Designing a minibinder against an Abi-like protein

A phenylalanine on one of the target's helices marked this binding site, surrounded by aliphatic side chains and edged by a glutamate and several arginines. The target was an Abi-like protein from Archangiaceae, possibly a single domain of it, and the binder was a 65-residue minibinder.

Target sequence: MILGRYLWNIALCQALYPALHSLEVAFRNRLHEALKLHFGVPSWFDMPWLLDREQDKVAAAKQELRKRNAPLEADRVVAELSFGDVIRQTLPHMPKHLRKRTEINKRMHTLRLLRNRVFHYEPIWHWEDLPRQHADLRQALEWFEPELLKLLCVPPLFEEVHSRGPAAYELDVR

Starting binder sequence: SIPKESPDALFMAVLFVSMFGGVSEESAKRRAGVTPDSELSEAESRAKIFLVASKVLVERRERRQ

Predicted complex (target, then binder):
């Protein structure tokens, strides 16, 4: 039974790993695109106005303001109106009534704890809510990109591994 | 115009790096030089934290490509 639980836990972690990795990839790609749209530049991460040492570039932006005197306020108003779009752009399929910072933080915190255990092969086999956490993981993937869920529906599935239990892994003679 | 950082942009960036980048929100604040004793405005603090988180996000994306 100890060996069966150990091997079963490995199999459960292996069944969950592709979904957890796909979550990271989807989140990263969607967030990157959302930030590109928000800042209006492909290299938003190189915006020097956000660094203390980049004060010369802030001065350059102010000088560009002076050159463009009339249209600048219109551009700034458009940027301000786009202010709340990053969450929607990152999680485009999350239902609107759930799409709040508190709900997103709660859902992602649970998934972070699951991911940390899975990536270190720590025990998850004894969690009675593991099927619910798996369902939450698949739902989160859907919020980022529903097509990824189809790629994760290829057998063998988490449900198949979980239903076999630890005894099957101790006595599995091929 | 100088685009302002967004609280939603900061929230999402910090959330991502805390999940996948190994940098907690408190670690990002410390690396940004944002402490309770700092004399930074709220906007300055947010910009500095966002820049730390965005650098971690970019580094992780580049390693994964």
């Amino acid at each position: 039974m100890i060996l069966g639980r150990y091997l079963w836990n490995i199999a459960l972690c292996q069944a969950l790993y592709p979904a957890l990795h796909s979550l990271e990839v989807a989140f990263r790609n969607r967030l990157h695109e959302a930030l590109k749209l928000h800042f209006g530049v492909p290299s938003w991460f190189d915006m020097p106005w956000l660094l203390d040492r980049e004060q010369d570039k802030v001065a350059a932006a102010k000088q560009e303001l002076r050159k463009r005197n009339a249209p600048l306020e219109a551009d700034r108003v458009v940027a301000e109106l786009s202010f709340g779009d990053v969450i929607r752009q990152t999680l485009p399929h999350m239902p609107k009534h759930l799409r709040k910072r508190t709900e997103i933080n709660k859902r992602m915190h649970t998934l972070r704890l699951l991911r940390n255990r899975v990536f270190h092969y720590e025990p998850i086999w004894h969690w009675e809510d593991l099927p619910r956490q798996h369902a939450d993981l698949r739902q989160a993937l859907e919020w980022f990109e529903p097509e990824l869920l189809k790629l994760l529906c290829v057998p063998p599935l988490f449900e198949e591994v979980h239903s076999r239990g630890p005894a099957a892994y101790e006595l599995d003679v091929r | 115009s100088i685009p302002k950082e967004s609280p939603d942009a900061l929230f999402m960036a910090v959330l991502f790096v805390s999940m996948f980048g190994g940098v907690s929100e408190e670690s990002a604040k410390r690396r940004a030089g944002v402490t309770p004793d700092s004399e930074l405005s709220e906007a300055e603090s947010r910009a500095k934290i966002f820049l730390v988180a965005s650098k971690v996000l970019v580094e992780r994306r580049e390693r994964r490509q």

That phenylalanine was target F27, covered by M12, L15, F16, M19 and F20 of the binder's first helix. The binder's third helix ran across target L35, F39, W44 and F45 and ended in arginines near target E24 and R28. All structures and binding outcomes here were computed, not measured.

Mutant 1. The swaps A9V, L51M and R64Q together gave weaker predicted binding than the starting design. Binder A9, in the first helix, had only grazed the target. In the third helix, binder L51 had rested on target L50 and L51, while binder R64 had formed a hydrogen bond with target H21 and a salt bridge with target E24. The mutant could not be placed reliably on the target. Losing the salt bridge may have mattered, but no swap could be singled out, and the starting design was kept.

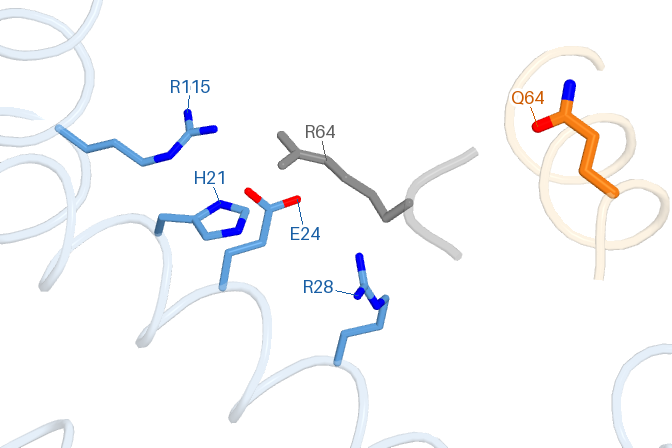
R64Q overlaid on the earlier design's pose, with the old side chain in gray, the new one in orange and target H21, E24, R28 and R115 in blue. Only one of the repeated predictions is pictured each time, with dashes for its possible hydrogen bonds; the text follows the consensus of the predictions, so the two can differ.

Mutant 2. L57F, in the third helix, outperformed the starting design in silico. The leucine had touched target L31 and W44, and the phenylalanine kept both while reaching R28 and H32. A broad, flat ring probably covered this surface more fully, outweighing a little packing lost elsewhere. This became the best design so far.

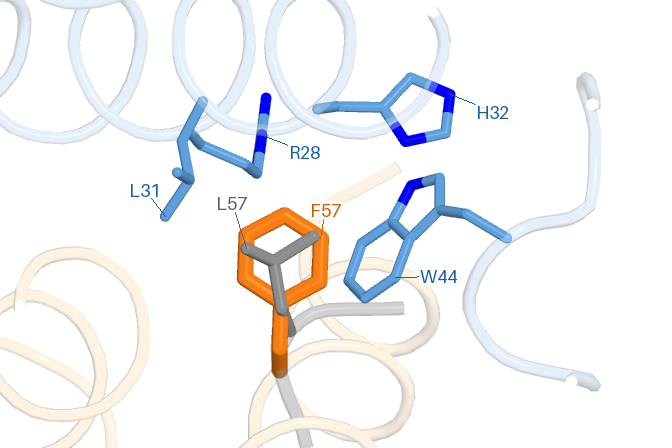
L57F beside target R28, L31, H32 and W44.

Mutant 3. R61S, one helical turn further along, caused a large predicted loss against the best design so far and was dropped. Binder R61 had lain against target R28, and the serine mutant had no dependable modelled position. Two arginines cannot form a salt bridge, so the useful feature was probably the long side chain's packing surface, which serine lacks.

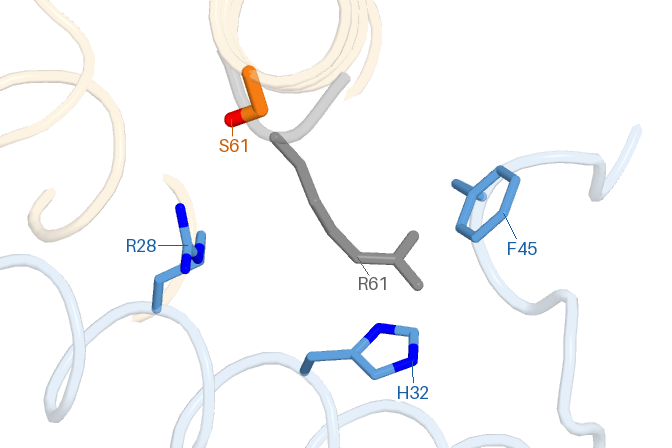
R61S overlaid on the earlier design's pose, near target R28, H32 and F45.

Mutant 4. With R64L, near the binder's C-terminus, predicted binding was much weaker. In this background, binder R64 had formed a salt bridge with target E24, despite the nearby positive charge of target R115. Leucine cannot make that pairing, a plausible cause, although the mutant complex was too uncertain to show new contacts. The swap was not kept.

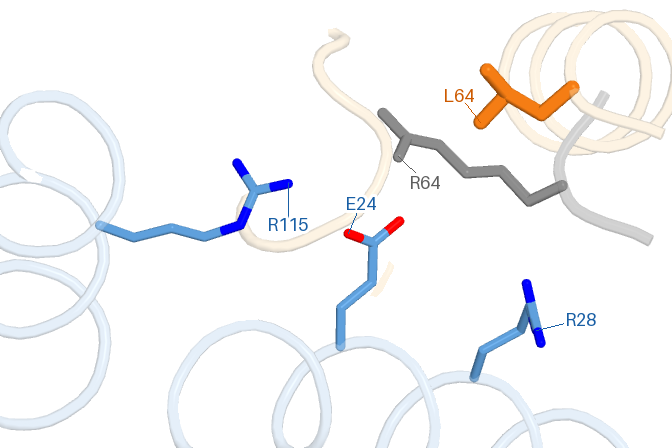
R64L overlaid on the earlier design's pose, near target E24, R28 and R115.

Mutant 5. M12N, in the first helix, sharply reduced predicted binding and was set aside. The methionine had nestled among target F27, V86, I87 and T90. No reliable arrangement emerged for the mutant. A short, polar amide would be expected to leave this largely hydrophobic hollow underfilled and to find few hydrogen-bond partners there.

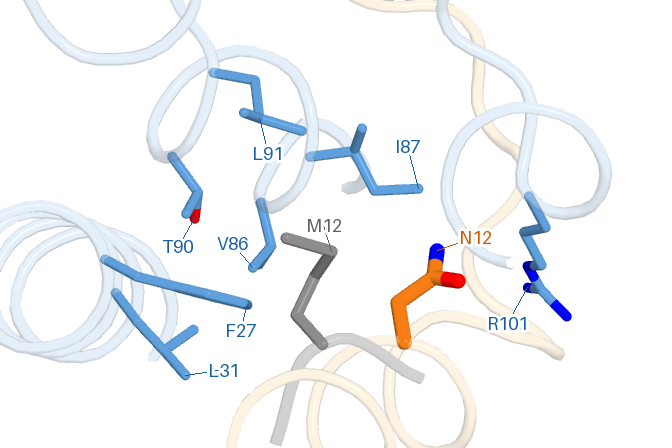
M12N overlaid on the earlier design's pose, among target F27, L31, V86, I87, T90, L91 and R101.

Mutant 6. M12W, A13W and S18Y, all in the first helix, together underperformed in silico by a wide margin. Binder M12 had occupied the hollow beside target F27, binder A13 had brushed target L31, and the backbone of binder S18 had hydrogen-bonded to target R112. Three large rings may have crowded this face, but the mutant's placement was uncertain and their effects could not be separated. None was carried forward.

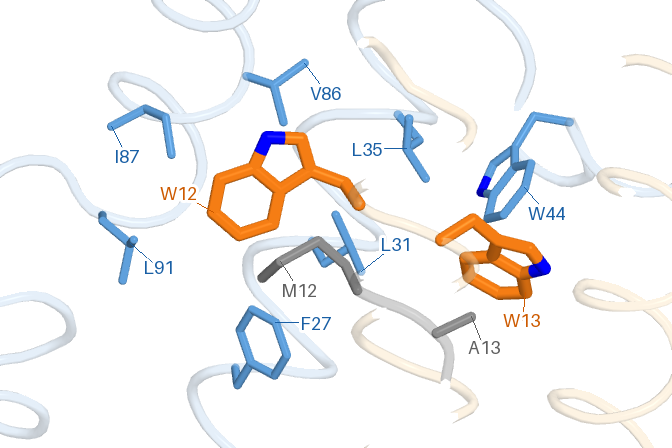
M12W and A13W among target F27, L31, L35, W44, V86, I87 and L91.

Mutant 7. L51W left predicted binding essentially unchanged. The binder's leucine had contacted L50 in a target loop, whereas the tryptophan lay against target F39, M47 and P48. The larger side chain apparently found room, but exchanging one set of contacts for another brought no clear advantage. The best design so far stayed as it was.

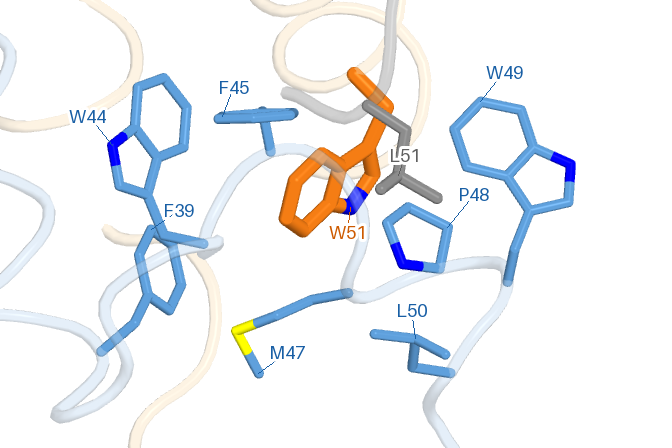
L51W with target F39, W44, F45, M47, P48, W49 and L50.

Mutant 8. L51A, at the same third-helix position, produced a predicted gain and was carried forward alongside L57F. The alanine gave up the contact with target L50 and made no consistent contact of its own, so the contacts did not explain the result. Taken with the tryptophan mutant, it suggested that bulk here was tolerated but unnecessary.

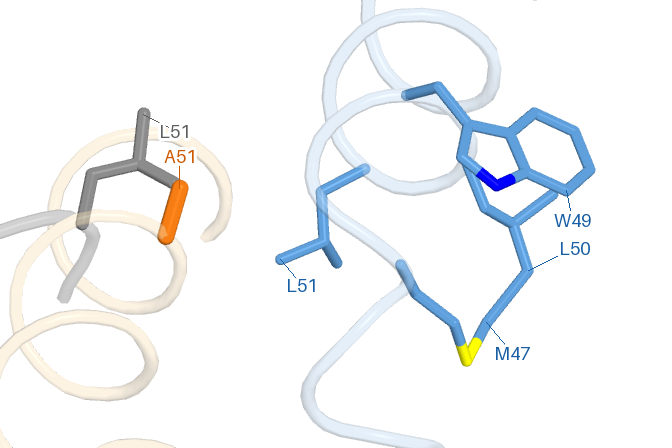
L51A beside target M47, W49, L50 and L51.

Mutant 9. A13L improved predicted binding and joined the best design so far. The alanine had scarcely reached target L31, while the leucine extended from the first helix to target W44. Binder F57 had already been packing on that tryptophan, so the added hydrophobic surface probably helped the two binder helices cover it together.

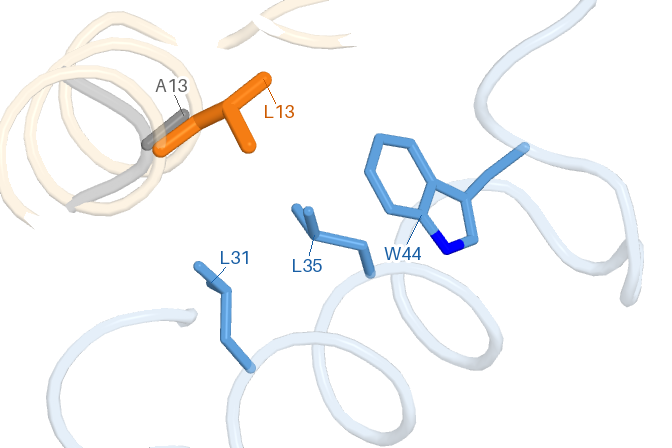
A13L near target L31, L35 and W44.

Mutant 10. R64L, now in a binder carrying L13, A51 and F57, made little difference to predicted binding and was not adopted. Here the arginine had only skimmed target R28. The leucine packed against target E24 and R28, while a backbone hydrogen bond between binder K4 and target H38 disappeared. The same swap had been costly in mutant 4, probably because the arginine then had a salt bridge to lose.

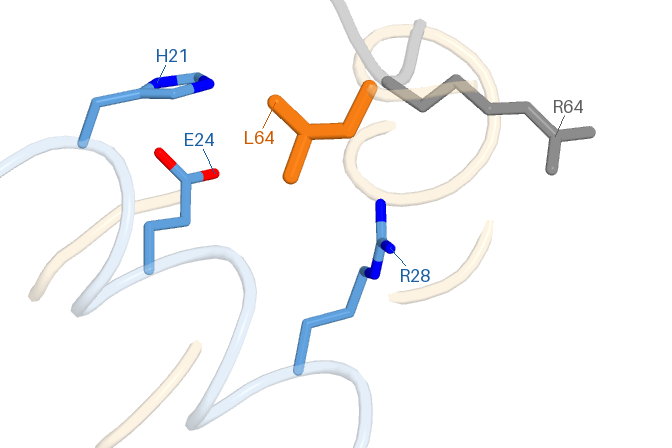
R64L near target H21, E24 and R28.

Mutant 11. I2K, P3F and R64Y together performed about as well in silico as the best design so far. In the binder's N-terminal loop, K2 formed a salt bridge with target D52, where isoleucine had held no steady contact, and F3 lost the proline's light touch on target H38. Binder Y64 merely grazed target R28, as the arginine had. Elsewhere, binder F50 gained target P48 and binder K4 lost its hydrogen bond. Even with a new salt bridge, the set offered no net benefit and was left behind.

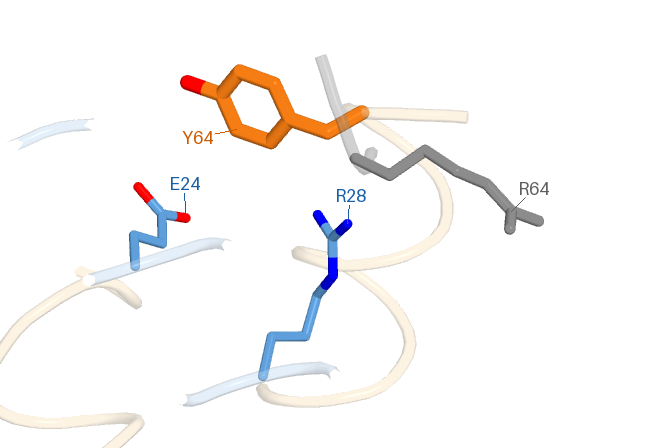
R64Y beside target E24 and R28.

Mutant 12. A9L, M19L and R61S in combination made predicted binding far weaker and were discarded. Binder A9 had sat at the fringe of target L35, H38 and V86, binder M19 had pressed against target F27, M108 and R112, and binder R61 had leaned on target R28. The mutant gave no trustworthy complex. R61S was a likely contributor, given its effect alone in mutant 3, but the roles of the two leucines remained unknown.

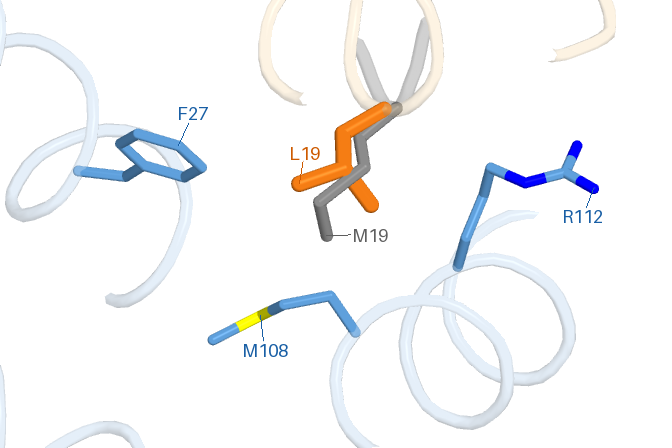
M19L among target F27, M108 and R112.

Mutant 13. After R64E, predicted binding was about the same. A faint contact with target R28 gave way to a negative charge close to target E24, and binder P3 picked up packing on target F39. Repulsion might have been expected, but the end of the helix was perhaps exposed enough for water to screen the charges. The swap was not retained.

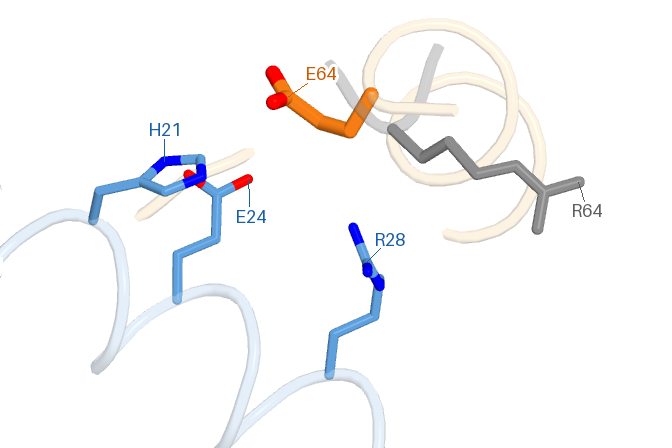
R64E near target H21, E24 and R28.

Mutant 14. E5V, F57Y and R64L together gave stronger predicted binding, and all three were carried forward. In the binder's N-terminal loop, E5 had hardly met target F39, whereas V5 packed against both F39 and W49. Binder Y57 kept the ring's contacts with target R28, L31 and W44, lost H32, and added a hydrogen bond to the backbone of R28. Binder L64 lay on target E24 and R28, and binder F50 and R61 also gained packing. Since R64L alone had been neutral in this background, the valine, the tyrosine hydroxyl or the combination probably accounted for the gain.

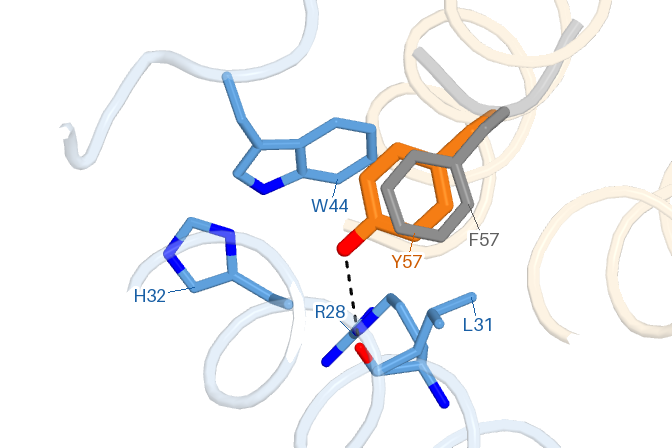
F57Y beside target R28, L31, H32 and W44.

Mutant 15. I2H, Y57D and R60H jointly brought a predicted loss, and none was kept. Binder position 2 stayed peripheral, shifting from target Q55 to A59. Binder D57 hydrogen-bonded to target H32 but surrendered the tyrosine's packing and its bond to the target backbone. Binder H60 replaced a salt bridge to target E24 with a hydrogen bond. Removing the ring from a partly hydrophobic surface seemed the likeliest cause, though it was not tested alone.

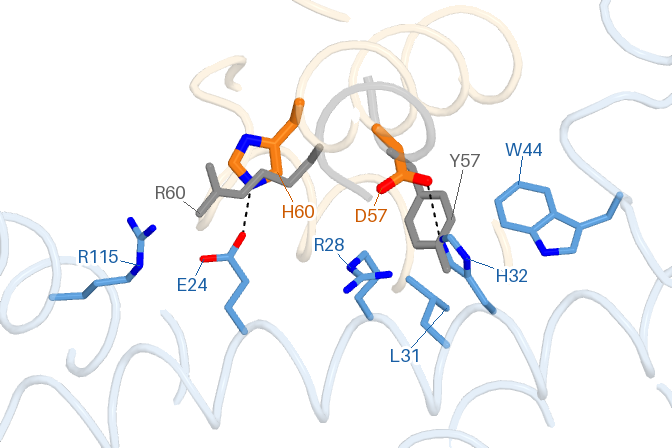
Y57D and R60H with target E24, R28, L31, H32, W44 and R115.

Mutant 16. R60I, in the third helix, left predicted binding roughly unchanged and was not taken up. The arginine had paired with target E24 while sitting close to target R115, and the isoleucine made only glancing contact with E24. Nearby contacts shifted too, with binder Y57 losing its hydrogen bond but reaching target F45. Removing an attraction and a repulsion together may have had little net effect.

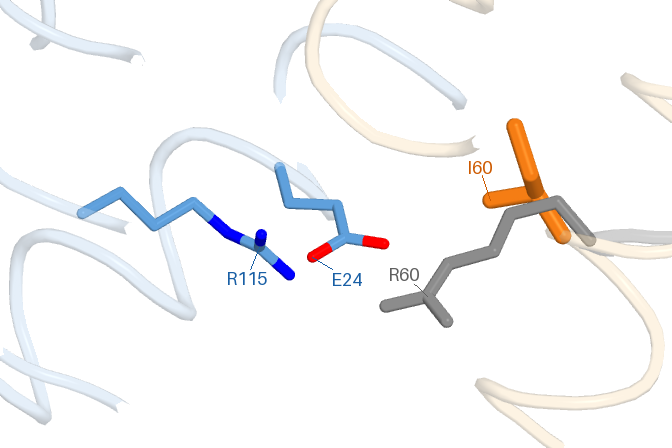
R60I near target E24 and R115.

Mutant 17. M19V, in the first helix, yielded neither a clear predicted gain nor a loss, so the methionine stayed. The shorter valine no longer reached target F27, but it kept target M108 and R112 and added H109. Binder L15 gained target N105, while binder F50 lost target W49. Position 19 apparently accepted a smaller hydrophobic side chain that still met the target helix bearing M108.

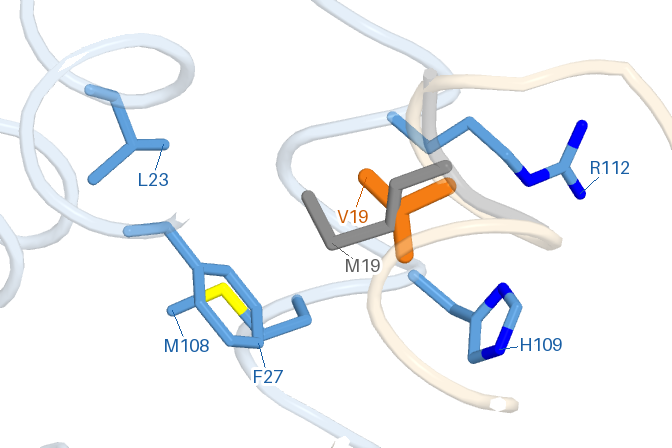
M19V among target L23, F27, M108, H109 and R112.

The best design overall was mutant 14, which differed from the start by E5V, A13L, L51A, L57Y and R64L. It far outperformed the starting design in silico, and its interface was predicted with confidence.

Final binder sequence: SIPKVSPDALFMLVLFVSMFGGVSEESAKRRAGVTPDSELSEAESRAKIFAVASKVYVERRERLQ

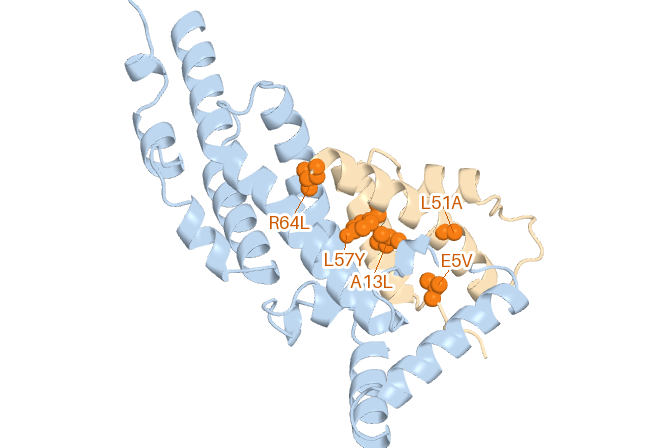
The whole final complex, with the target in pale blue, the binder in pale orange and the side chains that differ from the start as orange spheres.

For this target, the predictions favored a hydrophobic face on the binder's first helix, with F11, M12, L15, F16, M19 and F20 covering the surface around target F27, I87 and M108. Binder position 12 favored methionine over a short polar residue, position 13 favored leucine over alanine, and position 19 accepted methionine or valine. A salt bridge from binder D8 to target R101 bordered this patch, although D8, like F11, L15, F16 and F20, was never varied.

On the binder's third helix, the predictions favored an aromatic ring at position 57 against target R28, L31 and W44, a long arginine at 61 and a small alanine at 51. Valine at binder position 5 extended the packing to target F39 and W49, though only as part of a combined change. Binder position 60 tolerated isoleucine, and position 64 accepted varied side chains once its salt bridge had gone. The changes to avoid, by these predictions, were small polar residues at binder positions 12 and 61 and removal of R64 while it still paired with target E24. Combined swaps also argued, less firmly, against aspartate at binder position 57 and against adding several bulky rings to the first helix at once.